Target, a LytR/AlgR family response regulator transcription factor from Eubacteriales: MQKILAFCKEGKDPEGIEHKVEEYLKELQENEKWFIILPCRKNEIVLEEGEISFIERDKRVTRIHTEQGDVITTMKVSEVYTHLDHTRFVLCHNSFIVNLEKIRIFNRSEITLRSGEVIPISRSHWKNTKETFDNWAGKYMKRLRQAKKPSEEEQTGSEEE
Starting binder, an antibody Fv with its heavy chain variable domain (HC) and light chain variable domain (LC): VH: EVKLEESGGGLVQPGGSMKLSCVASGIDTSPIKLSWVRQSPEKGLEWVAEIRYRARFMATHYAASVKGRFTISRDDSKSSVYLQMNNLRPEDTGIYYCTTSESFDSAMDYWGQGTSLTVSS VL: DIVLTQSPASLAVSLGQRATISCRASESLLEYGILYLNWFQQRPGQPPKLLIYAASTLHSGVPARFSGSGSGTDFSLNIHPMEEDDTAMYFCQQDLSKPETFGGGTKLEIK

Folding the sequences together gives this model.
Amino acid sequence: MQKILAFCKEGKDPEGIEHKVEEYLKELQENEKWFIILPCRKNEIVLEEGEISFIERDKRVTRIHTEQGDVITTMKVSEVYTHLDHTRFVLCHNSFIVNLEKIRIFNRSEITLRSGEVIPISRSHWKNTKETFDNWAGKYMKRLRQAKKPSEEEQTGSEEE
Amino acid sequence: EVKLEESGGGLVQPGGSMKLSCVASGIDTSPIKLSWVRQSPEKGLEWVAEIRYRARFMATHYAASVKGRFTISRDDSKSSVYLQMNNLRPEDTGIYYCTTSESFDSAMDYWGQGTSLTVSS
Amino acid sequence: DIVLTQSPASLAVSLGQRATISCRASESLLEYGILYLNWFQQRPGQPPKLLIYAASTLHSGVPARFSGSGSGTDFSLNIHPMEEDDTAMYFCQQDLSKPETFGGGTKLEIK
């Protein structure tokens, strides 16, 4: 069972603190560390995006799964997504956001995380999910290229049937 | 249109077994929780069992009155949920509904028509 | 287990008037600022149908004459104006904790 680290009720930003923190964090993000800020009544929760494995809608709240445990917010999944780096996270379903760095298996219908969860890719989100994954793979990972066609002598000479 | 269709009910003697099936159409079952709820004149509506989805490792939960005797399972390739019921008792008699919610913000907004189970000598 | 106690067990209301059905929970149904109390209608020979979730949110396609209200343990379903099609059983249900539980039901009829 996942423990609950915090509950953050969606709230207002009465002093503009969220804006100032976002500006500072955007400067730090150019150094490969990215953060999300979840306002709570008297506090703000600063969460490093690299800790997040996936985000889901569950029982009318949004549950952010992290290595340290779950963070609960009443903010909708789509709204949480607007605060994330879209080159590192993908909304693969109306109810699920996945951290691309945590993927073990990617295919047409679903994403398997390194931690074992299997997240669906909805039909309507497939094109964007595939494009986002391919762009991420091209930018942050080396992929084995599909082997080139066998040499002409092997290809033409091996057809005995 | 989302439709849920239960089957497999009938008459069975105490101590017997029965397997209920529910087939969903018009909805992708893979990302949603699937549940069984039963209804009898004596006990009204009674939640029986649920099975979560693969992001939650297909976790199952049961009412205390059926735990150890009933097994819920799912086969998303057939858009189906099942309820294996063993060691049936007269108090298991009722109409069995499969139910689900397409939205995690809502509640049980899709129900089948139900299948009748009678456990009697 | 969370016990839901509905009242009255039976209610007859004149066409066009207000029907009010109560549901009391044995424990608070409030968590994360959300009330985990839902209302269902069951017409004769039909499965239950969702009317209201999260105490007061009207489910898609449900007429505005249905409304819900409540606090952590005390909840109400209101129907105004009462119409012929509203003759049914009404159930409250909690989905805060397992086992999920239902109220005993309220039979609503036209007077």

Residues are numbered sequentially along each chain. Every structure here is modelled, and whether a substitution strengthens, weakens or leaves binding alone is judged by computation, not by experiment.

The site on the target is a patch of strands and loops with mixed charge. Glu56, Asp58 and Glu110 are acidic; Arg57, Lys59, Arg60 and Lys76 are basic; Phe96, Val61, Ile72 and Val118 offer greasy surface. In the starting model, three arginines in CDR-H2 of the HC (Arg52, Arg54, Arg56) face the acids, while HC Asp105 in CDR-H3 and LC Asp95 in CDR-L3 face the bases. The starting design is the first template, and each round is compared with the template of the moment.

Problem: Three HC substitutions arrive together: Arg52Tyr, Ala55Asn and Asp105Tyr. Arg52 forms a salt bridge with target Asp58, Ala55 pairs backbone to backbone with Val118, and Asp105 forms salt bridges with Arg57 and Lys76 while its backbone hydrogen-bonds to Arg60. How does the trio fare?
Solution: The predicted effect is strongly negative, and the template stays. The model no longer places the binder reliably, so there are no new contacts to read. A likely factor is that tyrosine carries no charge to replace either salt-bridging residue, though the round can't separate the three.

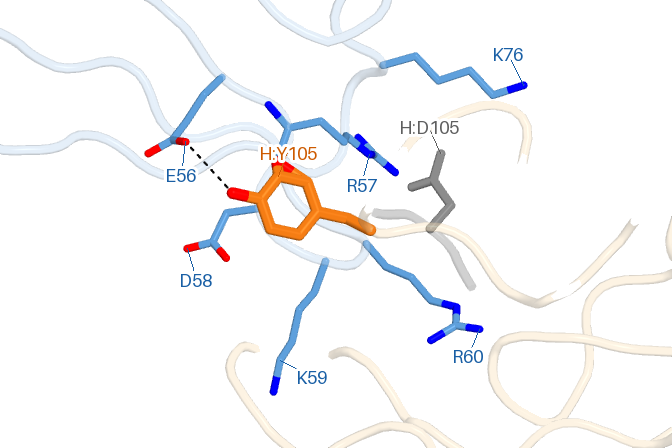
HC Asp105Tyr near target residues Arg57, Arg60 and Lys76, with the old side chain gray, the new one orange and the target blue. Each close-up shows one of several predicted models, with close polar atoms joined by dashes; the description keeps to bonds found in a majority of the models.

Problem: HC Ser106Asp is tried alone. Ser106 sits in CDR-H3 and touches Arg60 through its backbone. What does an acidic side chain do here?
Solution: Computed binding holds level, so the template stays. Asp106 makes no lasting contact with the target. The backbone bonds of HC Phe104 to Arg60 and LC Leu96 to Lys59 disappear, and LC Lys98 comes near Lys59, like charge to like. These losses would suggest a drop; the contacts don't explain why none appears.

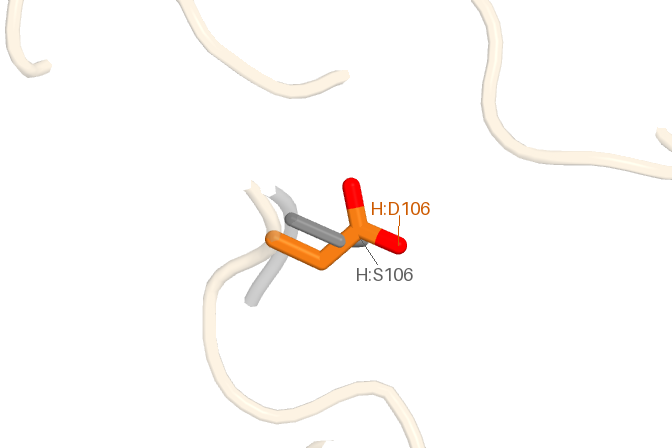
HC Ser106Asp, with no target residue close enough to be drawn.

Problem: HC Phe57Tyr is paired with LC Ile34Leu. Phe57, in CDR-H2, packs against Gly116 and Glu117; Ile34, in CDR-L1, packs against Arg60. Does the pair help?
Solution: The pair scores below the template, which stays. Tyr57 does gain hydrogen bonds to Glu117 and to the backbone of Ser115, and Leu34 reaches Thr74 as well as Arg60. But HC Ala55 loses its backbone pairing with Val118, which may cost more than the new polar contacts return.

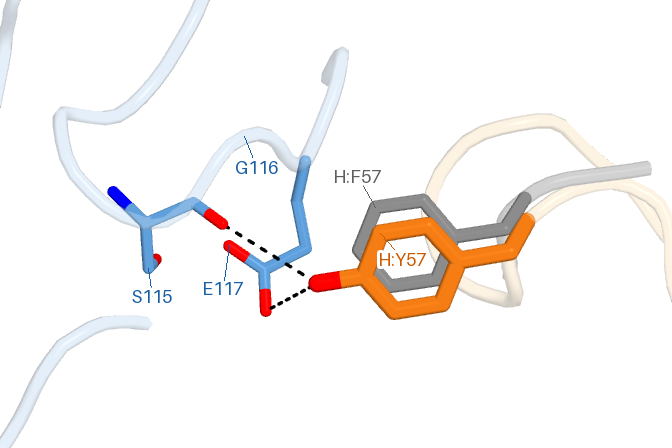
HC Phe57Tyr beside target residues Ser115, Gly116 and Glu117.

Problem: HC Ser30Asp joins HC Asp105Thr. Ser30, in CDR-H1, only grazes Pro120; Asp105 holds its salt bridges to Arg57 and Lys76. What is the result?
Solution: Computed binding goes down sharply, and the template is kept. The predicted complex is too uncertain to give contacts. Threonine is uncharged and can't form those salt bridges, a plausible part of the cause, although Ser30Asp is not ruled out.

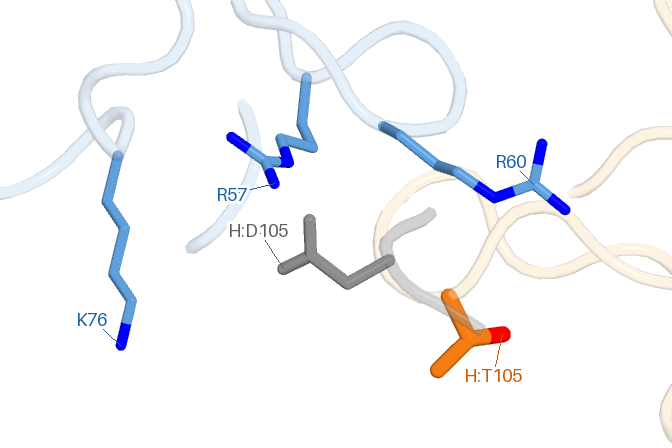
HC Asp105Thr near target residues Arg57, Arg60 and Lys76.

Problem: HC Asp105Asn comes with LC Asp95Trp. Both old residues are acids on basic ground: Asp105 as before, and Asp95 with a salt bridge to Arg60 and a backbone hydrogen bond to Lys59. Can the interface do without both charges?
Solution: Far below the template is where this one scores, so nothing carries forward. No dependable pose emerges. Asparagine is close to aspartate in size but neutral, so lost charge is a reasonable suspect at both positions.

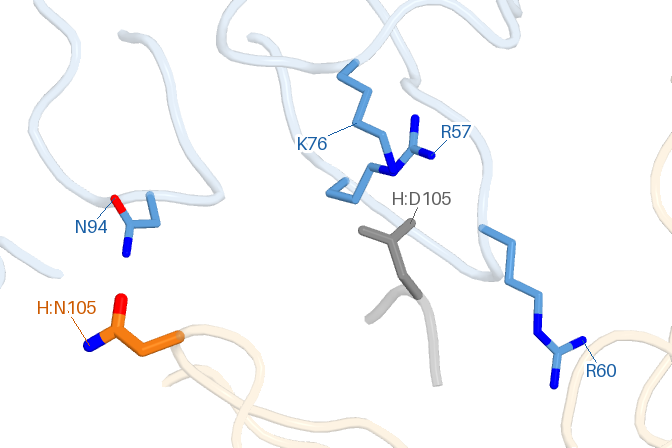
HC Asp105Asn, laid onto the earlier design's pose, near target residues Arg57, Arg60, Lys76 and Asn94.

Problem: HC Asp105Gly is combined with two CDR-L1 substitutions, LC Tyr32Asp and LC Gly33Arg. Tyr32 packs on Phe7, Val61 and Ile72, and Gly33 lies at the edge of Phe7. What follows?
Solution: The predicted effect is again strongly negative, and the template stays. The model gives no pose worth reading. Aspartate is a poor match for the greasy surface that Tyr32 covers, and glycine has no side chain to hold Arg57 or Lys76; either could contribute.

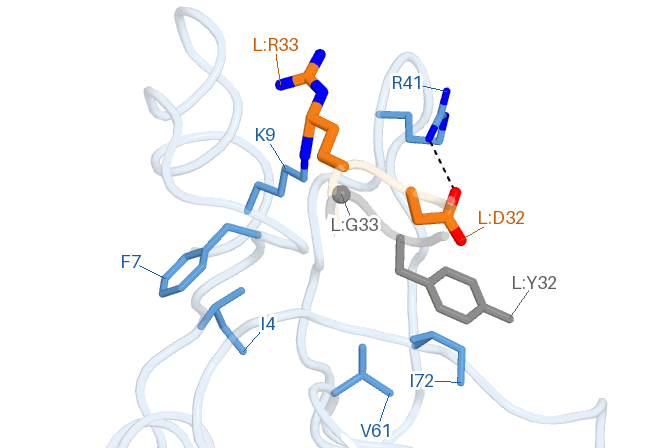
LC Tyr32Asp and Gly33Arg near target residues Phe7, Val61 and Ile72, with Ile4, Lys9 and Arg41 also drawn.

Problem: HC Leu34Phe (CDR-H1) and HC Ser103Asp (CDR-H3) go in together. Neither old residue has a steady contact with the target. Can such positions matter?
Solution: Computed binding goes up, and the pair becomes the new template. Neither new side chain settles against the target either, so the listed contacts don't explain the gain, nor which substitution brings it.

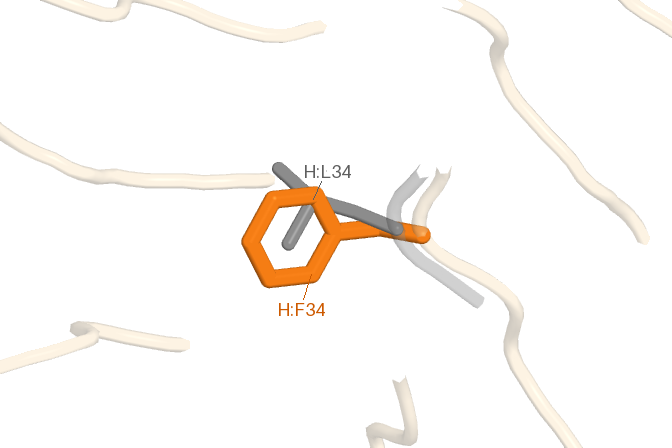
HC Leu34Phe, with no target residue close enough to be drawn.

Problem: HC Asp105Ser is tested by itself on the new template, where Asp105 still bridges to Arg57 and Lys76. What does this one residue contribute?
Solution: The variant scores below the template, which stays. Ser105 merely brushes Arg57 and Arg60. The backbone bonds of HC Phe104 and Ser106 to Arg60 go too, along with Phe104's packing on Ser95, while HC Ser30 now packs on Pro120 and HC Lys33 sits near Lys59, like charges together. Serine is short and neutral, so the lost salt bridges probably account for much of the drop.

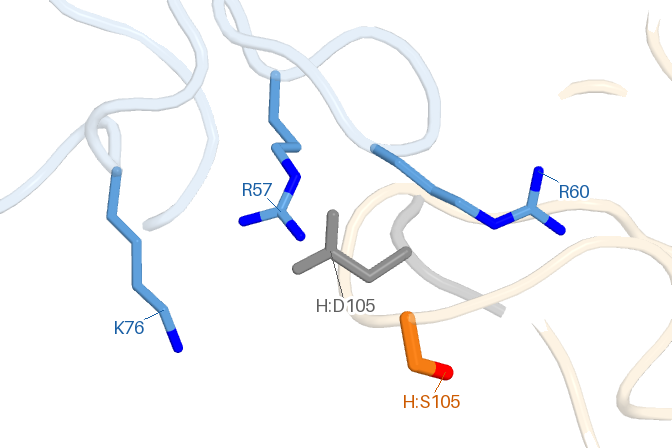
HC Asp105Ser near target residues Arg57, Arg60 and Lys76.

Problem: Three HC substitutions are made: Pro31Gly, Phe34Leu and Asp105Gly. Pro31 packs on His93, Phe96 and Pro120; Phe34, which arrived with the current template, touches nothing steadily; Asp105 keeps its salt bridges. How does the set score?
Solution: Far below the template, which remains in place. The binder's placement can't be trusted. Glycine removes the side chain at both contacting positions, a likely but unseparated cause.

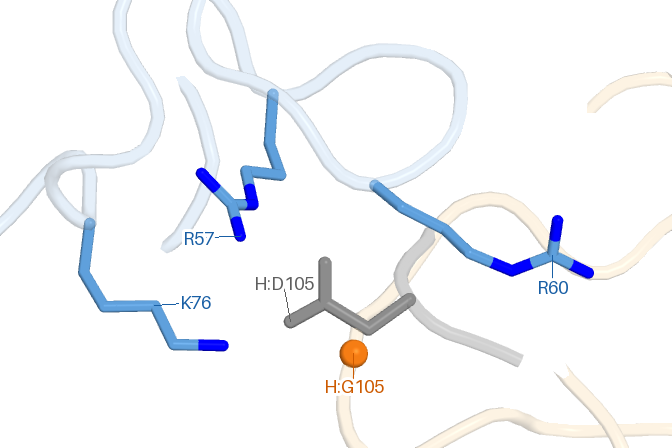
HC Asp105Gly, laid onto the earlier design's pose, near target residues Arg57, Arg60 and Lys76.

Problem: The LC alone changes, with Ala54Asn in CDR-L2 and Asp95Val in CDR-L3. Ala54 lies at the margin of Arg60, and Asp95 forms a salt bridge with that same arginine. What does the round show?
Solution: Computed binding falls a long way, and the template stays. The contacts can't be read with any confidence. Valine can't pair with Arg60's charge, which fits the fall, though Ala54Asn shares the round.

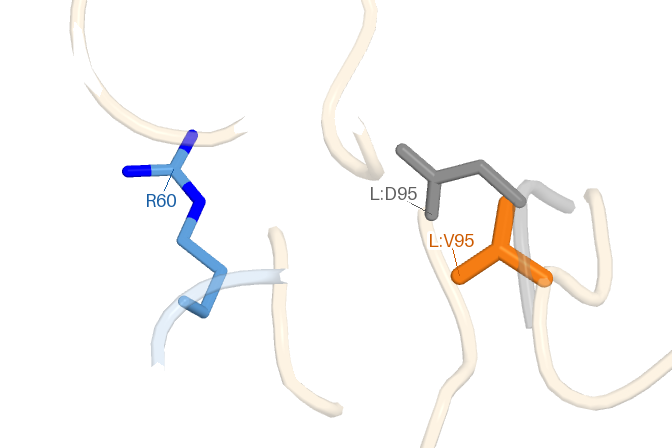
LC Asp95Val near target residue Arg60.

Problem: HC Arg54Trp, HC Ala107Gln and LC Asp95Glu are introduced together. Arg54 forms a salt bridge with Glu110 and packs on Val118; Ala107 has only a marginal touch on Arg60; Asp95 bridges to Arg60. Is the set an improvement?
Solution: No; the predicted effect is strongly negative, and the template holds. Once more the pose is unreliable. Tryptophan can't replace arginine's charge opposite Glu110, one possible reason among three substitutions.

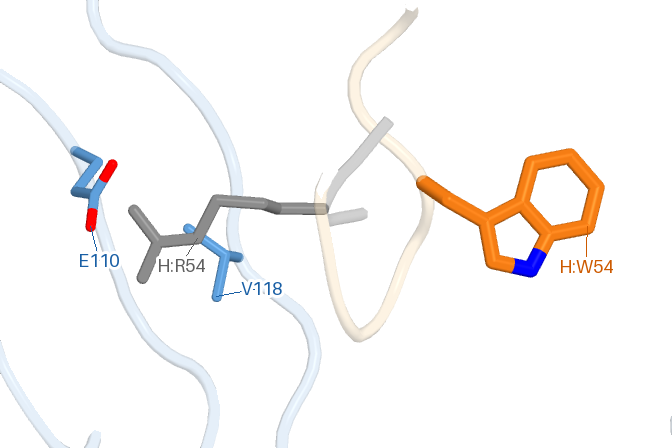
HC Arg54Trp near target residues Glu110 and Val118.

Problem: HC Tyr53His, Arg56Ser and Phe104Tyr come as a set. Tyr53 hydrogen-bonds to Glu56 and packs on Phe96. Arg56 bridges to Glu56 and Asp58 but sits close to Arg63, a like charge. Phe104 packs on Arg57 and Ser95 and pairs backbone to backbone with Arg60. Where does this land?
Solution: Level with the template, which therefore stays. His53 keeps the bond to Glu56 but not the packing, Ser56 just reaches Glu56, and Tyr104 keeps all of Phe104's contacts. Removing the repulsion with Arg63 may offset part of what the lost salt bridges cost.

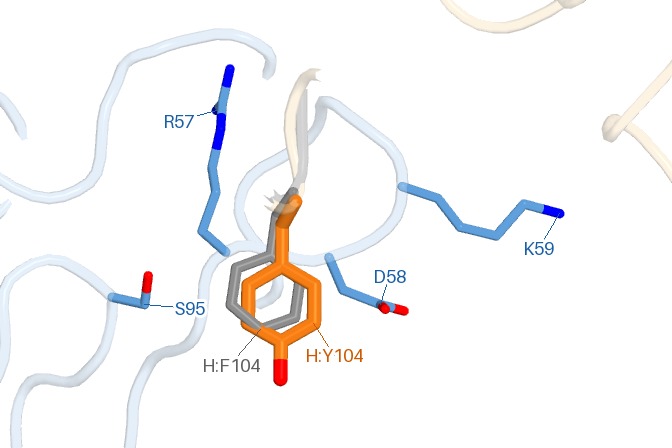
HC Phe104Tyr near target residues Arg57, Asp58, Lys59 and Ser95.

Problem: HC Arg52Lys, Arg56Asn and Asp105Ser are combined. All three old residues hold salt bridges: Arg52 to Asp58, Arg56 to Glu56 and Asp58, and Asp105 to Arg57 and Lys76. How much survives?
Solution: The set scores below the template and is not carried forward. Lys52 finds no steady partner, Asn56 keeps a hydrogen bond to Glu56, and Ser105 hardly meets Lys59 and Arg60. HC Ser106 and LC Tyr36 lose contacts as well; small gains by HC Ser30, HC Arg54 and LC Tyr53 don't make up for it. Fewer charge pairs is the simplest reading.

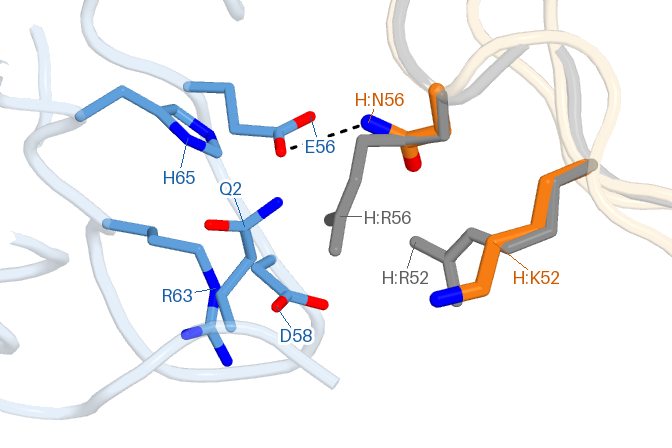
HC Arg56Asn and Arg52Lys near target residues Glu56, Asp58, Arg63 and His65, with Gln2 also drawn.

Problem: HC Glu102Asp is a single substitution in CDR-H3, at a residue without a steady target contact. Does shortening an acid by one carbon register at all?
Solution: It does: computed binding goes up, and Asp102 enters the template. It still makes no steady contact, so the interface offers no explanation.

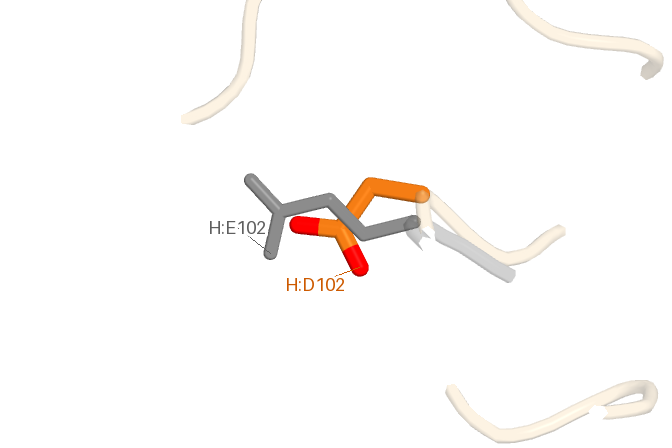
HC Glu102Asp, with no target residue close enough to be drawn.

Problem: HC Tyr53Asn and HC Phe104Ala are joined by LC Tyr53Phe, a framework position. HC Tyr53 bonds to Glu56 and packs on Phe96, Phe104 packs on Arg57 and Ser95 and pairs with Arg60 through its backbone, and LC Tyr53 skims Arg60. Can smaller side chains serve in the HC?
Solution: The trio scores above the template and replaces it. Asn53 only skirts Phe96, and Ala104 gives up Ser95 but keeps Arg57 and the backbone pairing. Phe53 of the LC behaves as the tyrosine did. HC Pro31 packs on His93 and HC Ala55 on Phe54, perhaps because smaller neighbors allow a closer fit; no single substitution can be credited.

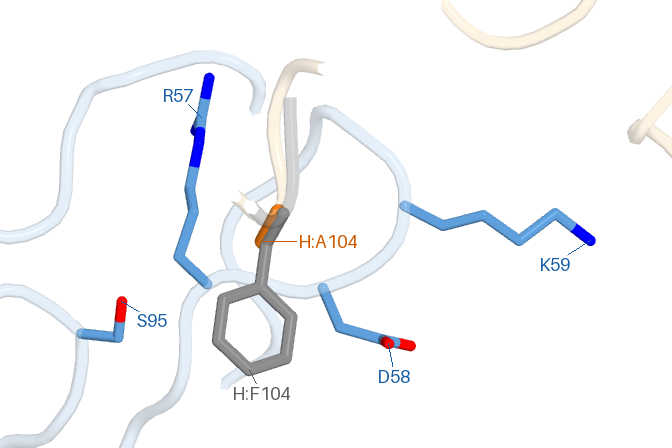
HC Phe104Ala near target residues Arg57, Asp58, Lys59 and Ser95.

Problem: HC Asp105Ser returns, now with HC Ala107Gln. Asp105 still bridges to Arg57 and Lys76, and Ala107 still only grazes Arg60. Does the updated template tolerate the pair?
Solution: Computed binding drops steeply, and the template stays. No trustworthy pose results. Losing the acid is again a likely contributor; what the larger Gln107 adds is unclear.

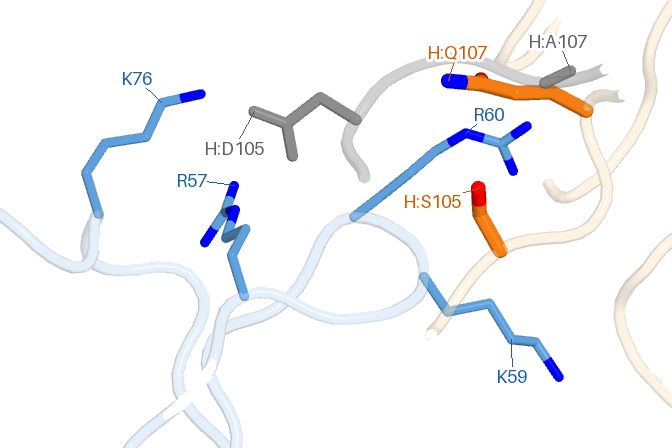
HC Asp105Ser and Ala107Gln, laid onto the earlier design's pose, near target residues Arg57, Lys59, Arg60 and Lys76.

Problem: HC Arg56Asn and HC Asp105Glu are made with LC Leu96Trp. Arg56 bridges to Glu56 and Asp58 and packs on His65, Asp105 has its usual partners, and Leu96 hydrogen-bonds to Lys59 through its backbone. Is a longer acid at 105 acceptable in this company?
Solution: The round scores below the template, which stays. Glu105 keeps every listed contact of Asp105. Asn56 retains only a hydrogen bond to Glu56, and Trp96 loses the bond to Lys59. The drop may therefore stem more from positions 56 and 96 than from 105.

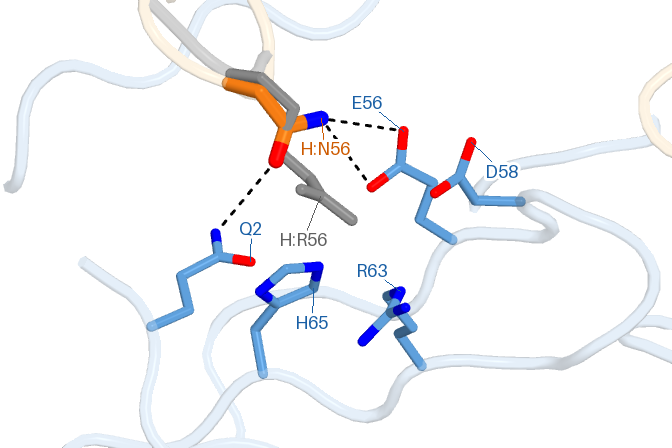
HC Arg56Asn near target residues Glu56, Asp58, Arg63 and His65, with Gln2 also drawn.

The best design is the template set by the round with HC Tyr53Asn, HC Phe104Ala and LC Tyr53Phe, which also carries HC Leu34Phe, Ser103Asp and Glu102Asp. It scores far above the starting design, and its modelled interface is confident: VH: EVKLEESGGGLVQPGGSMKLSCVASGIDTSPIKFSWVRQSPEKGLEWVAEIRNRARFMATHYAASVKGRFTISRDDSKSSVYLQMNNLRPEDTGIYYCTTSDDADSAMDYWGQGTSLTVSS VL: DIVLTQSPASLAVSLGQRATISCRASESLLEYGILYLNWFQQRPGQPPKLLIFAASTLHSGVPARFSGSGSGTDFSLNIHPMEEDDTAMYFCQQDLSKPETFGGGTKLEIK

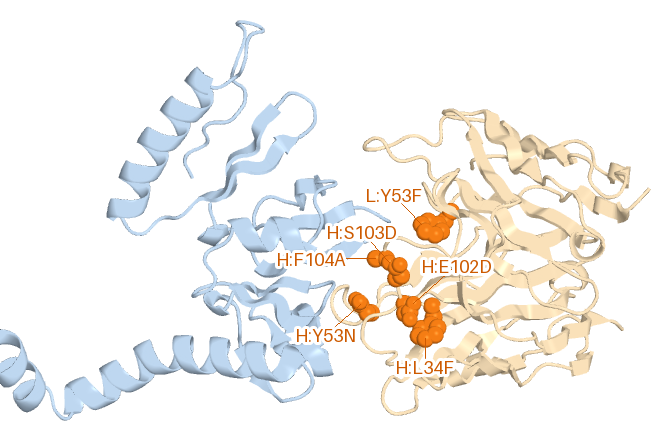
The whole final complex, target pale blue and binder pale orange, with the side chains that differ from the start as orange spheres.

What this target wants, as far as the predictions go, is charge matched to charge. The clearest position is HC 105, where they favor an acid facing Arg57 and Lys76: serine alone lowers computed binding, and every round with a neutral residue there goes down. Glutamate keeps the contacts but is seen only in a losing set, so aspartate is the safer choice. LC 95 also seems to want aspartate opposite Arg60, though its replacements always come in company.

In CDR-H2, the predictions favor keeping arginine at HC 52 and 54, facing Asp58 and Glu110, again on evidence from combined rounds. Arginine at HC 56 pairs with Glu56 and Asp58, but its value is less certain, since serine there appears in a round that holds level. HC Phe57 and LC Tyr32 suit the packing surfaces they cover, and their replacements appear only in losing sets. HC 104 can be small, provided its backbone still pairs with Arg60.

Avoid neutral residues where a salt bridge stands, and be wary of glutamine at HC 107, present in two steep drops but never tested alone. Finally, don't overlook residues off the interface: HC Glu102Asp raises computed binding by itself without touching the target, for reasons the contacts don't show.